# Refining a Strand-and-Helix Minibinder Against Lactate Utilization Protein C

The binder covers a mixed surface on the bacterial lactate utilization protein C. An exposed β-strand lies at its center, flanked by a mostly greasy helix with acidic residues along it, a second helix near the start of the chain, and several loops.

Target: MSMQAREEILGRLKSARKNTPAARPAKPVLSEINLDEEQLLQRFTSELNAQTGAVYQAKDKEDALRILSEIASAEGFKSILATSADIYGVDIRAFGSQNNISVSTVQDFSDRKAFRESAFAVDASITSADFAVAETGTLGVIFCKEQPRLVSIAPPVHIAIVPVDKLYPVYENVIDQVFDNTDKIPSQFCFITGPSSTADIKGVHFKGMHGPVKIFVIFIMTGGTGHENSNCPGKTMVRQ

Starting binder: MDEDFEDYVFAFKLALNGFDIFYFRLPGPEDLAERFRREFPGLSEEEAEEEALEAMRAYIREFIRRNR

Here is the predicted structure of the unmutated complex.
């Protein structure tokens, strides 16, 4: 990072502290709109479809398995890397065995080189997402040892499973949720979205990375998972 | 020299295959709060943690706003 970039970041931190109301001038208008769940889903779907993605609504965990099987058949997947064998109650190994698909999980690897090779070799990944943002068709993903970022961005197809009660209108809602439990603030996270309408968005090519060419999102529609079932400690809610 | 700021808050944007990724790496609030107490010695430990949390929220919000 250049010295000018470093000074800019320091200035932002000092300015943000001094200007503690900065979040007030930047409040988004959508946070004031009373969108119901169906309207949020329609908005998210419209925005994600514009970015070569697809959205599915799973009635429950069993419906999510059916949807995974349909996606895998249409795409012709033979191998999948998942962050966990269980993602929001969806049994990823059962999906694999039922469809004759080789499923590996992050915990199957003790060798970092073998893990990296798998992430670049599999047909798709299956991960959780911790949040979704309707206005922009954006996924929020918290990274940790159990959900490393490489699983989300190295395979050519990314399948994200997310509870519908984690779908929010705007980024500000998600930022508030990230800092909701001060004891469990994540150290690493990202937002994955289609490019903005501005021409100023520029790609930085990571060494050896291409990112996914397609993103599928499966919303679990049974409200009352109640609490995080993710495999990252920073995602666990303390309240019931 | 100045403290290595890259150890506290780090954010960047990547464009991969038509998707934008806004990546954030945050310190524990305690680490950033210690920096605030060094720069503003009048802050209590609790006050410094509150300021660190608000600074991180504002930084993330502004970074997204400016790069979206």
């Amino acid at each position: 990072m250049s010295m000018q970039a470093r000074e800019e970041i320091l200035g932002r931190l000092k300015s943000a502290r001094k200007n503690t109301p900065a979040a007030r001038p930047a409040k988004p208008v959508l946070s004031e709109i009373n969108l119901d769940e169906e309207q949020l889903l329609q908005r998210f779907t419209s925005e994600l479809n514009a970015q070569t993605g697809a959205v599915y609504q799973a009635k429950d965990k069993e419906d999510a398995l059916r949807i995974l099987s349909e996606i895998a058949s249409a795409e012709g997947f033979k191998s999948i890397l998942a962050t966990s064998a269980d993602i929001y109650g969806v049994d990823i190994r059962a999906f694999g065995s039922q469809n004759n698909i080789s499923v590996s999980t992050v915990q199957d690897f003790s060798d970092r080189k073998a893990f990296r090779e798998s992430a670049f070799a599999v047909d798709a990944s299956i991960t959780s997402a911790d949040f979704a943002v309707a206005e922009t068709g954006t996924l929020g993903v918290i990274f940790c040892k159990e959900q490393p970022r490489l699983v989300s961005i190295a395979p050519p197809v990314h399948i994200a499973i997310v509870p519908v009660d984690k779908l929010y209108p705007v980024y500000e809602n998600v930022i508030d949720q990230v800092f909701d439990n001060t004891d469990k603030i994540p150290s690493q996270f990202c937002f994955i979205t289609g490019p903005s309408s501005t021409a100023d968005i520029k790609g930085v090519h990571f060494k050896g990375m291409h990112g996914p060419v397609k993103i599928f999102v499966i919303f679990i529609m049974t409200g009352g998972t109640g609490h995080e079932n993710s495999n990252c400690p920073g995602k666990t809610m303390v309240r019931q | 020299m100045d403290e290595d700021f890259e150890d506290y808050v780090f954010a960047f944007k990547l464009a991969l295959n038509g998707f934008d990724i806004f990546y954030f790496r945050l310190p524990g609030p305690e680490d950033l709060a210690e920096r605030f107490r060094r720069e503003f010695p009048g802050l209590s430990e609790e006050e410094a943690e509150e300021e660190a949390l608000e600074a991180m929220r504002a930084y993330i919000r502004e970074f997204i706003r400016r790069n979206r």

In the starting model, the binder's second strand (residues 19 to 25) paired with target residues 189 to 193 through backbone hydrogen bonds. Its long C-terminal helix lay along the target helix that carries Tyr171, Glu172, Ile175, Asp176 and Phe179. The binder's first strand reached target loop residues such as Ile201 and His210, while Phe36 and Phe40 sat near the target's N-terminal helix.

The structures are computed, and every effect reported here rests on a structure prediction model's interface score, not on a measurement. Each round is compared with the parent sequence, the best design up to that point.

## Round 1: Gly18Trp, Ile21Phe, Arg35Val and Arg66Asp

Binding with these four mutations was predicted to worsen sharply, so the parent sequence stayed unchanged. In the parent, Gly18 grazed target residues Thr193 to Pro195, and Ile21, on the pairing strand, packed against Ile153, Cys190 and Ile192. Arg35 had no lasting contact. Arg66, late in the long helix, formed a salt bridge with target Glu8. The model could not place the variant reliably, so its new contacts are unknown. Putting a negative Asp66 opposite Glu8 probably did not help, but the four effects cannot be separated.

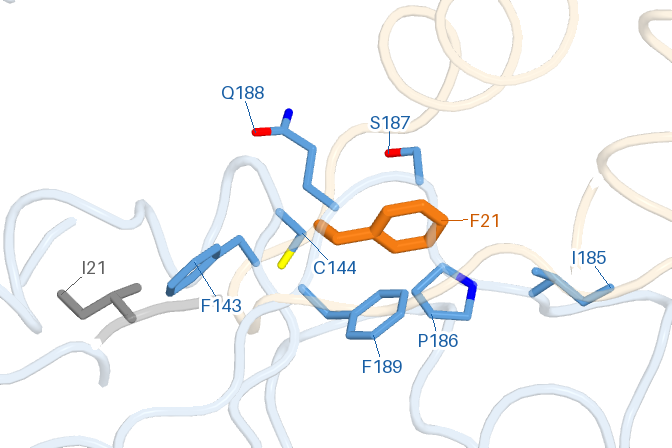
Ile21Phe in close-up, with the old side chain in gray, the new one in orange and target residues including Ile185, Gln188 and Phe189 in blue; the variant is laid onto the earlier design's pose. Here and below, any dashes link polar atoms that lie close in one sampled model; the text goes by what most predictions agree on, which may be fewer bonds.

## Round 2: Lys13Tyr

Lys13Tyr was expected to weaken binding, and the parent sequence was kept. Lys13 sits on the binder's first strand, where its side chain lay against target Ile201. With tyrosine there, the model offered no dependable arrangement of the complex. One inference is that a sizable side chain without a charge suits this spot poorly.

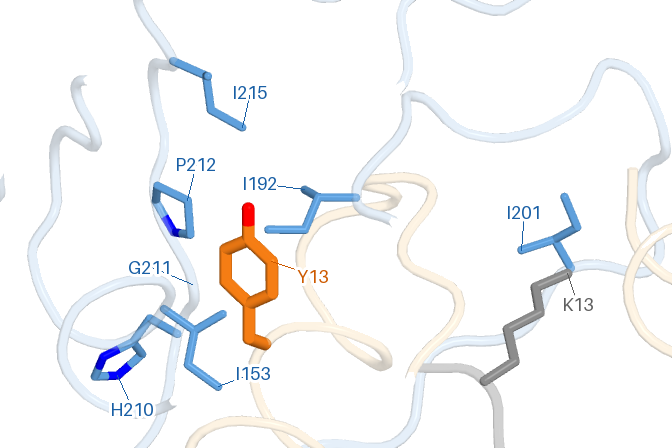
Lys13Tyr laid onto the earlier design's pose, near target residues Ile201, His210 and Gly211.

## Round 3: Glu6Leu, Lys13Trp and Phe63Asp

Together, Glu6Leu, Lys13Trp and Phe63Asp seemed to diminish predicted affinity by a large margin, and none was carried forward. Glu6, in the N-terminal loop, had only grazed target Met1. Lys13 had packed on Ile201, and Phe63, on the long helix, had no steady target contact. The variant's pose was too uncertain to read. Trp13 again placed a large, uncharged group on the first strand, which may have contributed, but the round does not isolate it.

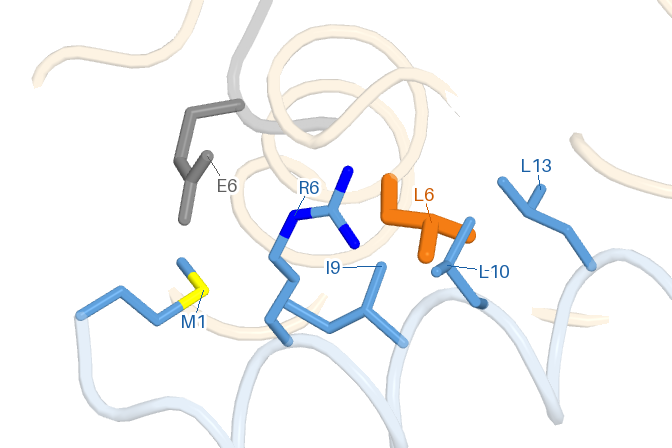
Glu6Leu laid onto the earlier design's pose, with target residues Met1, Arg6 and Ile9 among those drawn.

## Round 4: Asp4Glu, Lys13Gly and Asp20Asn

Binding with this trio was predicted to hold at about the same level, and the parent sequence remained in place. Glu4 kept the negative charge and the faint contact of Asp4 with target Arg6. Gly13 gave up most of the packing on Ile201. At position 20, on the pairing strand, the backbone hydrogen bond with target Thr193 survived the change to asparagine, presumably because it does not depend on the side chain.

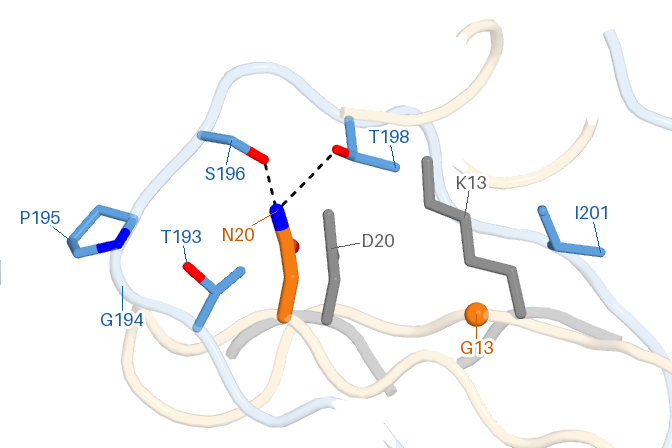
Asp20Asn and Lys13Gly, with target residues Thr193, Ser196 and Ile201 among those drawn.

## Round 5: Lys13Met

Lys13Met was expected to weaken binding severely, so lysine stayed. Methionine is also long and flexible but carries no charge, and the model could not settle on a trustworthy pose. The old contact with target Ile201 does not explain the size of the drop, since methionine would normally tolerate a greasy neighbor. Charge alone is not the answer either, because glycine was tolerated here within a set. A sizable uncharged side chain remains the feature shared by the unfavorable variants.

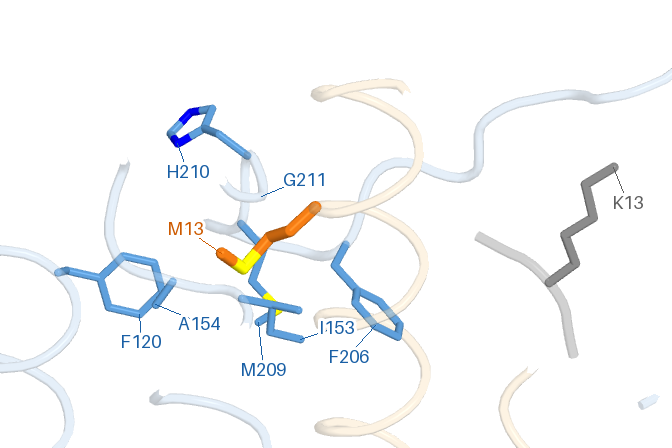
Lys13Met laid onto the earlier design's pose, near target residues Phe206, Met209 and His210.

## Round 6: Val9Leu, Phe19Tyr and Ile64Leu

Val9Leu, Phe19Tyr and Ile64Leu together seemed to diminish predicted affinity greatly, and all three were dropped. Val9, in the N-terminal loop, had brushed target Ile9. Phe19, at the start of the pairing strand, packed on Thr193, Gly194 and Ile215. Ile64, on the long helix, packed on Tyr171 and Phe191. The replacements are chemically modest, yet no reliable pose emerged. The earlier contacts do not explain so large a loss, nor show which mutation mattered.

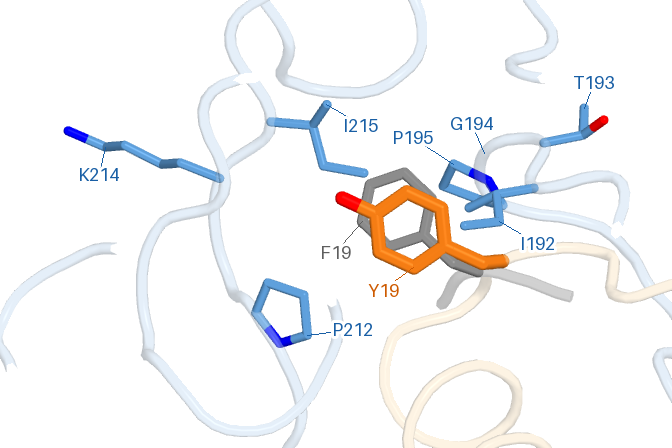
Phe19Tyr, with target residues Thr193, Pro212 and Ile215 among those drawn.

## Round 7: Arg61Tyr

Binding with Arg61Tyr was predicted to improve, and tyrosine joined the parent sequence. Arg61, on the long helix, had packed on target Glu172. Tyr61 kept that contact, added packing on Ile175 and formed a hydrogen bond with Asp176. The likely reason is that tyrosine combines an aromatic ring for the greasy neighbor with a polar hydroxyl for the acidic one. Elsewhere, binder Phe22 gained packing on Phe191, and Leu53 on Phe179.

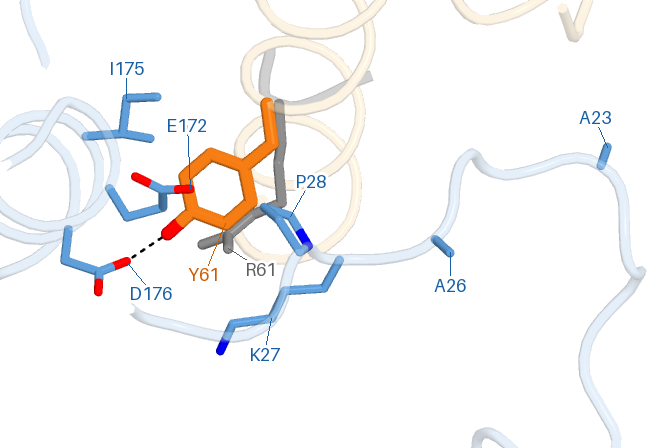
Arg61Tyr, with target residues Glu172, Ile175 and Asp176 among those drawn.

## Round 8: Phe5Met and Ile60Val

Phe5Met and Ile60Val together were expected to improve binding, and both were carried forward. Residue 5, in the N-terminal loop, had no steady target contact before or after. Val60, on the long helix, kept the packing of Ile60 on target Ile175, Phe179 and Phe189, as a smaller but still greasy side chain plausibly could. The pose shifted, and the two packing contacts gained in the previous round disappeared. The contacts therefore do not account for the gain, which cannot be assigned to either mutation.

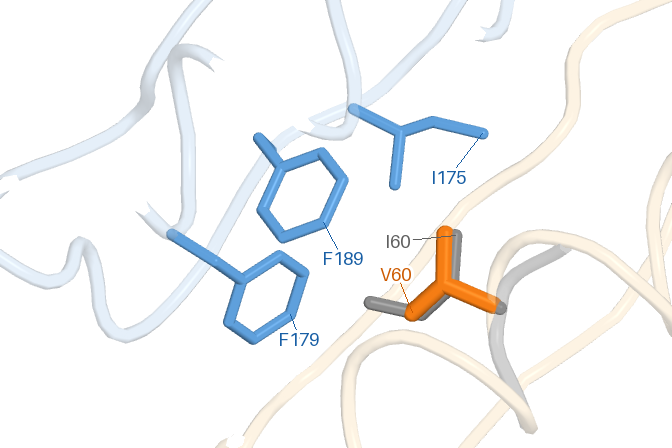
Ile60Val, with the old binder laid onto the new pose, beside target residues Ile175, Phe179 and Phe189.

## Round 9: Glu49Asp

Glu49Asp seemed to leave predicted affinity intact, and glutamate was retained. Glu49 begins the stretch of the long helix that runs past target Thr182, but it made no lasting contact. Asp49 merely grazed Thr182 as the pose moved a little. The charge was unchanged and the side chain only slightly shorter, which fits the small effect.

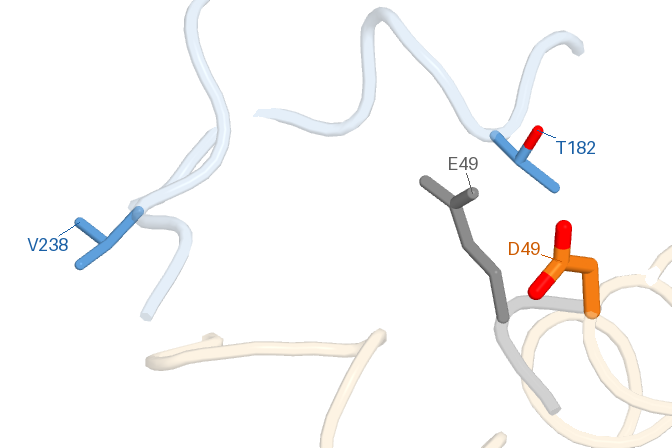
Glu49Asp, with target residues Thr182 and Val238.

## Round 10: Glu30Arg

Binding with Glu30Arg was predicted to hold, and the parent sequence did not change. Residue 30 sits on the binder's short first helix, and neither side chain had a steady target contact. That distance probably explains why reversing the charge mattered little. The shifted pose brought binder Phe22 onto Phe191, Pro29 onto Ile185, and Glu47 into a salt bridge with target Arg6, without a clear predicted benefit.

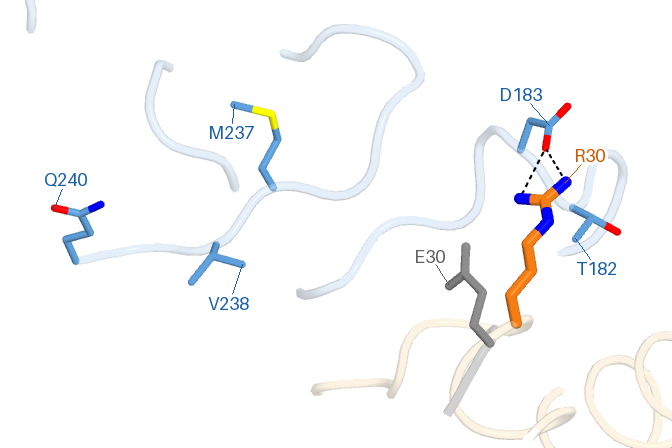
Glu30Arg, with target residues Thr182, Asp183 and Val238 among those drawn.

## Round 11: Glu30Ile and Leu53Phe

Glu30Ile and Leu53Phe together were expected to weaken binding, and neither was kept. Ile30 still had no steady target contact. Leu53, on the long helix, packed on target Thr182 and Ile185, and Phe53 touched the same pair. Pro29 even gained packing on Ile185. The contacts do not explain the decline. The larger ring at position 53 may have fitted less comfortably, but the pair was not separated.

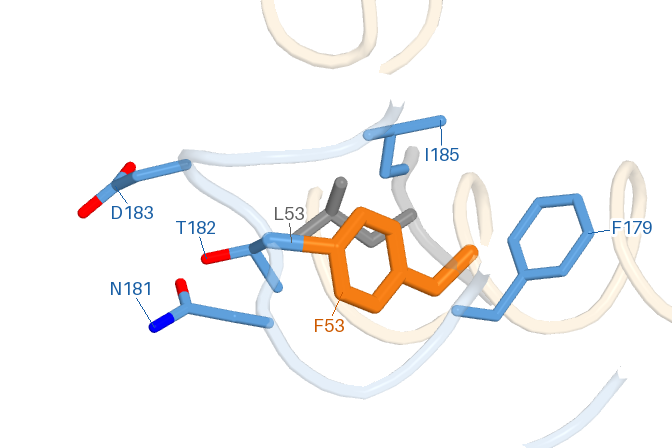
Leu53Phe, with target residues Phe179, Thr182 and Ile185 among those drawn.

## Round 12: Ala15Leu, Leu26Val, Phe40Tyr and Tyr61Lys

This combination of Ala15Leu, Leu26Val, Phe40Tyr and Tyr61Lys seemed to diminish predicted affinity, and the parent sequence stood. Leu15, on the first strand, only grazed target Thr193 to Pro195. Leu26, in the loop after the pairing strand, had packed on Phe179 and Phe189 and held a backbone hydrogen bond with Ser187; Val26 had no steady contact. Tyr40 exchanged packing on Leu13 for contact with Ala5 and a hydrogen bond to Glu8. Lys61 formed a salt bridge with Asp176 but lost Ile175. The whole pose differed, and the lost greasy contacts may have outweighed the new polar ones.

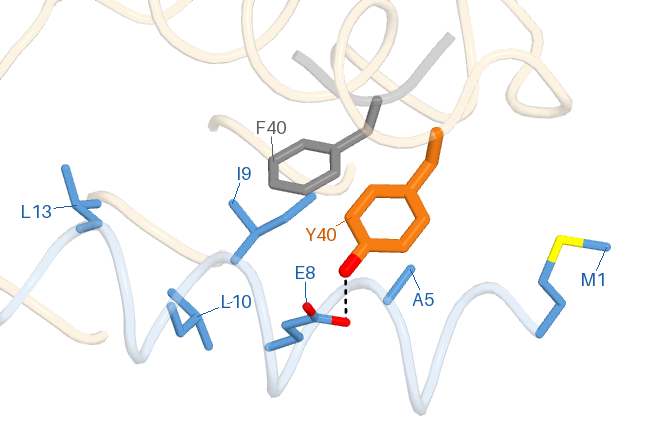
Phe40Tyr, with target residues Ala5, Glu8 and Leu13 among those drawn.

## Round 13: Leu16Ile, Phe19Tyr, Glu49Lys and Ile64Val

Binding with Leu16Ile, Phe19Tyr, Glu49Lys and Ile64Val was predicted to hold, so none entered the parent sequence. Ile16, on the first strand, packed on target His210 as well as Gly211. Tyr19 formed a hydrogen bond with Thr52 and still packed on Thr193, Gly194 and Ile215. Lys49 made a salt bridge with Asp183, as opposite charges would allow. Val64 kept Tyr171 and Phe191 and added Ile175. These contacts look richer, yet they do not explain why the prediction failed to rise.

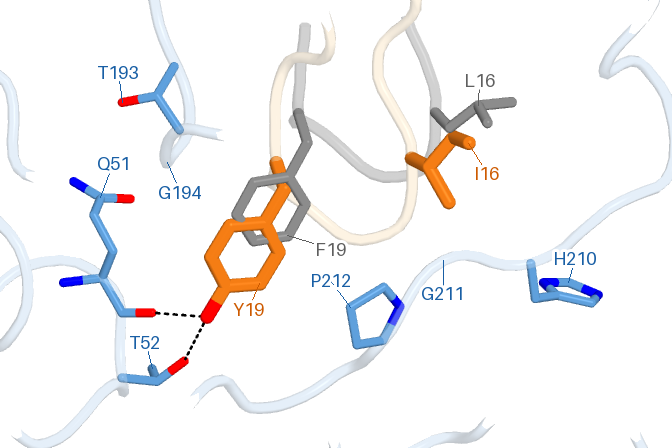
Phe19Tyr and Leu16Ile, with target residues Thr52, His210 and Gly211 among those drawn.

## Round 14: Asp2His, Leu14Ile, Glu49Arg and Ile64Val

Asp2His, Leu14Ile, Glu49Arg and Ile64Val were together expected to improve binding, and all four were carried forward. His2, near the N-terminus, had no steady contact, and Ile14, on the first strand, packed on Phe206 as leucine had. Arg49 packed on Thr182, and its side chain formed a hydrogen bond to that residue's backbone, where Glu49 had reached nothing. Val64 packed on Tyr171, Ile175 and Phe191. The new polar contact at position 49 may have helped, but no single mutation can claim the gain.

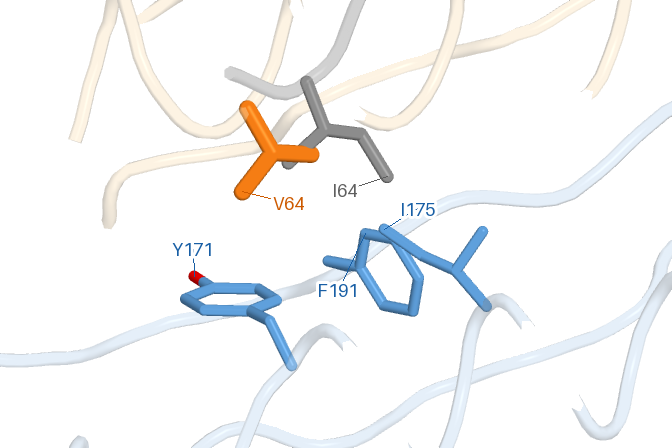
Ile64Val, with target residues Tyr171, Ile175 and Phe191.

## Round 15: Arg25Lys

Arg25Lys seemed to leave predicted affinity intact, and arginine remained. Residue 25 closes the pairing strand, and both side chains packed on target Gln188. Both are also long and positively charged, which probably explains the similar result. Phe40 gained contact with Leu13, and Glu51 a salt bridge with Arg17, while Leu16 lost Phe206.

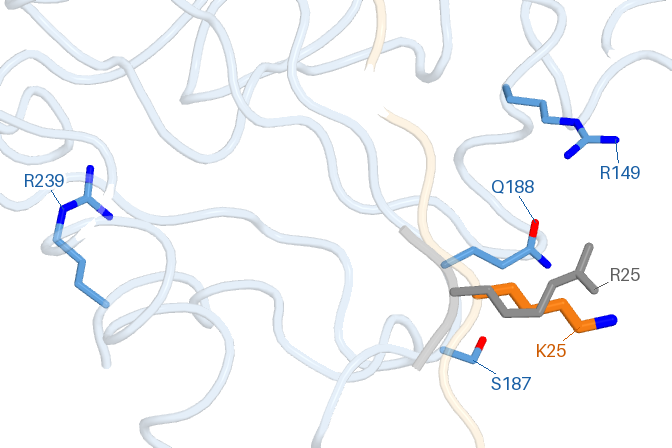
Arg25Lys, with target residues Arg149, Ser187 and Gln188 among those drawn.

## Round 16: Phe19Tyr, Tyr23Arg, Phe40Tyr and Glu62Arg

Binding with Phe19Tyr, Tyr23Arg, Phe40Tyr and Glu62Arg was predicted to worsen, and all four were set aside. Tyr19 formed a hydrogen bond with target His158 but lost packing on Thr193 and Gly194. Tyr23, in the middle of the pairing strand, had packed on Phe143 and Gln188 and formed hydrogen bonds with Arg149 and Gln188; Arg23 kept none of this. Its positive charge near Arg149 may have been unwelcome. Tyr40 packed on Leu13, and Arg62 reached Ala23 and Pro25. Binder Arg65 also gained salt bridges with Glu135 and Glu172, but the prediction still fell.

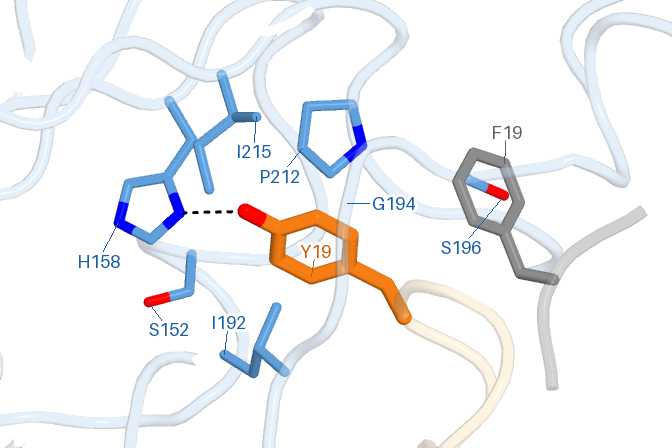
Phe19Tyr, with the old binder laid onto the new pose, near target residues His158, Ile192 and Pro212.

## Round 17: Glu6Arg, Phe19Tyr and Asp20Thr

Glu6Arg, Phe19Tyr and Asp20Thr together were expected to improve binding, and all three entered the parent sequence. Arg6 had no steady target contact. Tyr19 again formed a hydrogen bond with Thr52 while packing on Thr193, Gly194, Pro212 and Ile215. Thr20 kept the backbone pairing with Thr193 but lost the aspartate's contacts with Ser196 and Ser197. Tyrosine's added polarity may suit position 19 in this setting, though the set leaves its share unresolved. Leu16, Tyr23 and Phe40 gained contacts with Met209, Arg149 and Leu13, respectively.

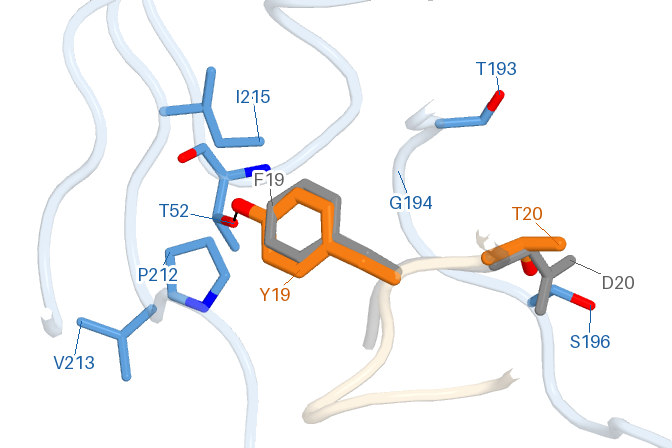
Phe19Tyr and Asp20Thr, with target residues Thr52, Thr193 and Ser196 among those drawn.

## Round 18: Leu43Lys

Leu43Lys seemed to diminish predicted affinity, and leucine was kept. Leu43, in the loop before the long helix, had packed on target Ile9, whereas Lys43 made no steady contact. A charged side chain is a poor partner for isoleucine, which probably explains the loss. Binder Leu26 also lost Ile185, and both Phe36 and Phe40 lost Leu13.

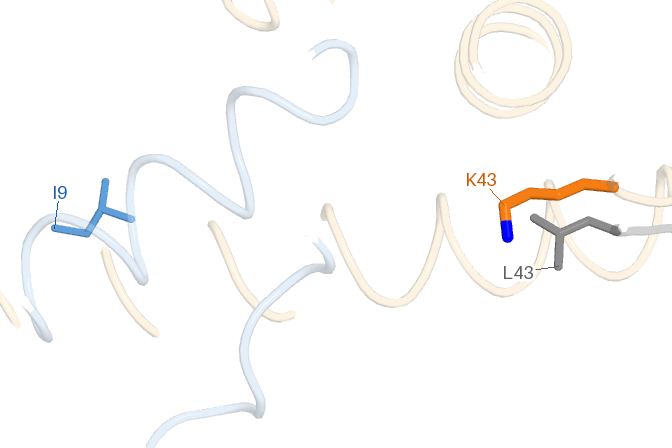
Leu43Lys beside target residue Ile9.

## The best design

The best design was the one from round 17, predicted to bind far better than the starting sequence. It carries Asp2His, Phe5Met, Glu6Arg, Leu14Ile, Phe19Tyr, Asp20Thr, Glu49Arg, Ile60Val, Arg61Tyr and Ile64Val.

Final binder: MHEDMRDYVFAFKIALNGYTIFYFRLPGPEDLAERFRREFPGLSEEEAREEALEAMRAYVYEFVRRNR

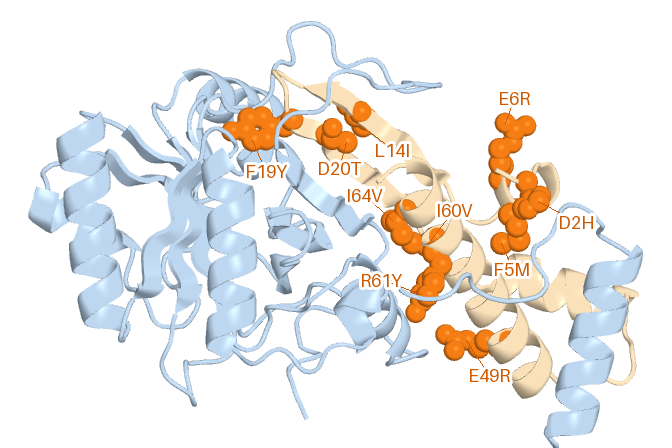
The whole final complex, with the target in pale blue, the binder in pale orange and the side chains that differ from the start shown as orange spheres.

## What this target wants from a binder

The predictions favor a strand that pairs with target residues 189 to 193, backed by a helix with a greasy face. On the strand, backbone pairing at position 20 tolerated several side chains. Ile21 packs on Ile153, Cys190 and Ile192, while Tyr23 supplies both aromatic packing and hydrogen bonds; arginine there appeared only in a losing set. Tyrosine at position 19 had mixed results across four sets, so its value seems to depend on its companions.

On the helix, position 61 gives the clearest lesson: tyrosine alone improved the prediction, meeting Ile175 and Asp176 together. Valine at positions 60 and 64 kept useful greasy contacts, though it was never tested alone. Arginine at position 49 arrived in a winning set and reaches the backbone of Thr182. Arg57 and Arg68 answer the acidic residues Asp176, Glu135 and Glu172.

Around the edges, the predictions favor a greasy Leu43 against Ile9 and lysine at position 13, where large uncharged replacements fared badly. Leu26 and Leu53 are also best left alone, although their replacements were tested only in sets. Above all, extra contacts did not guarantee a better prediction, so a new hydrogen bond or salt bridge is best treated as a lead to test.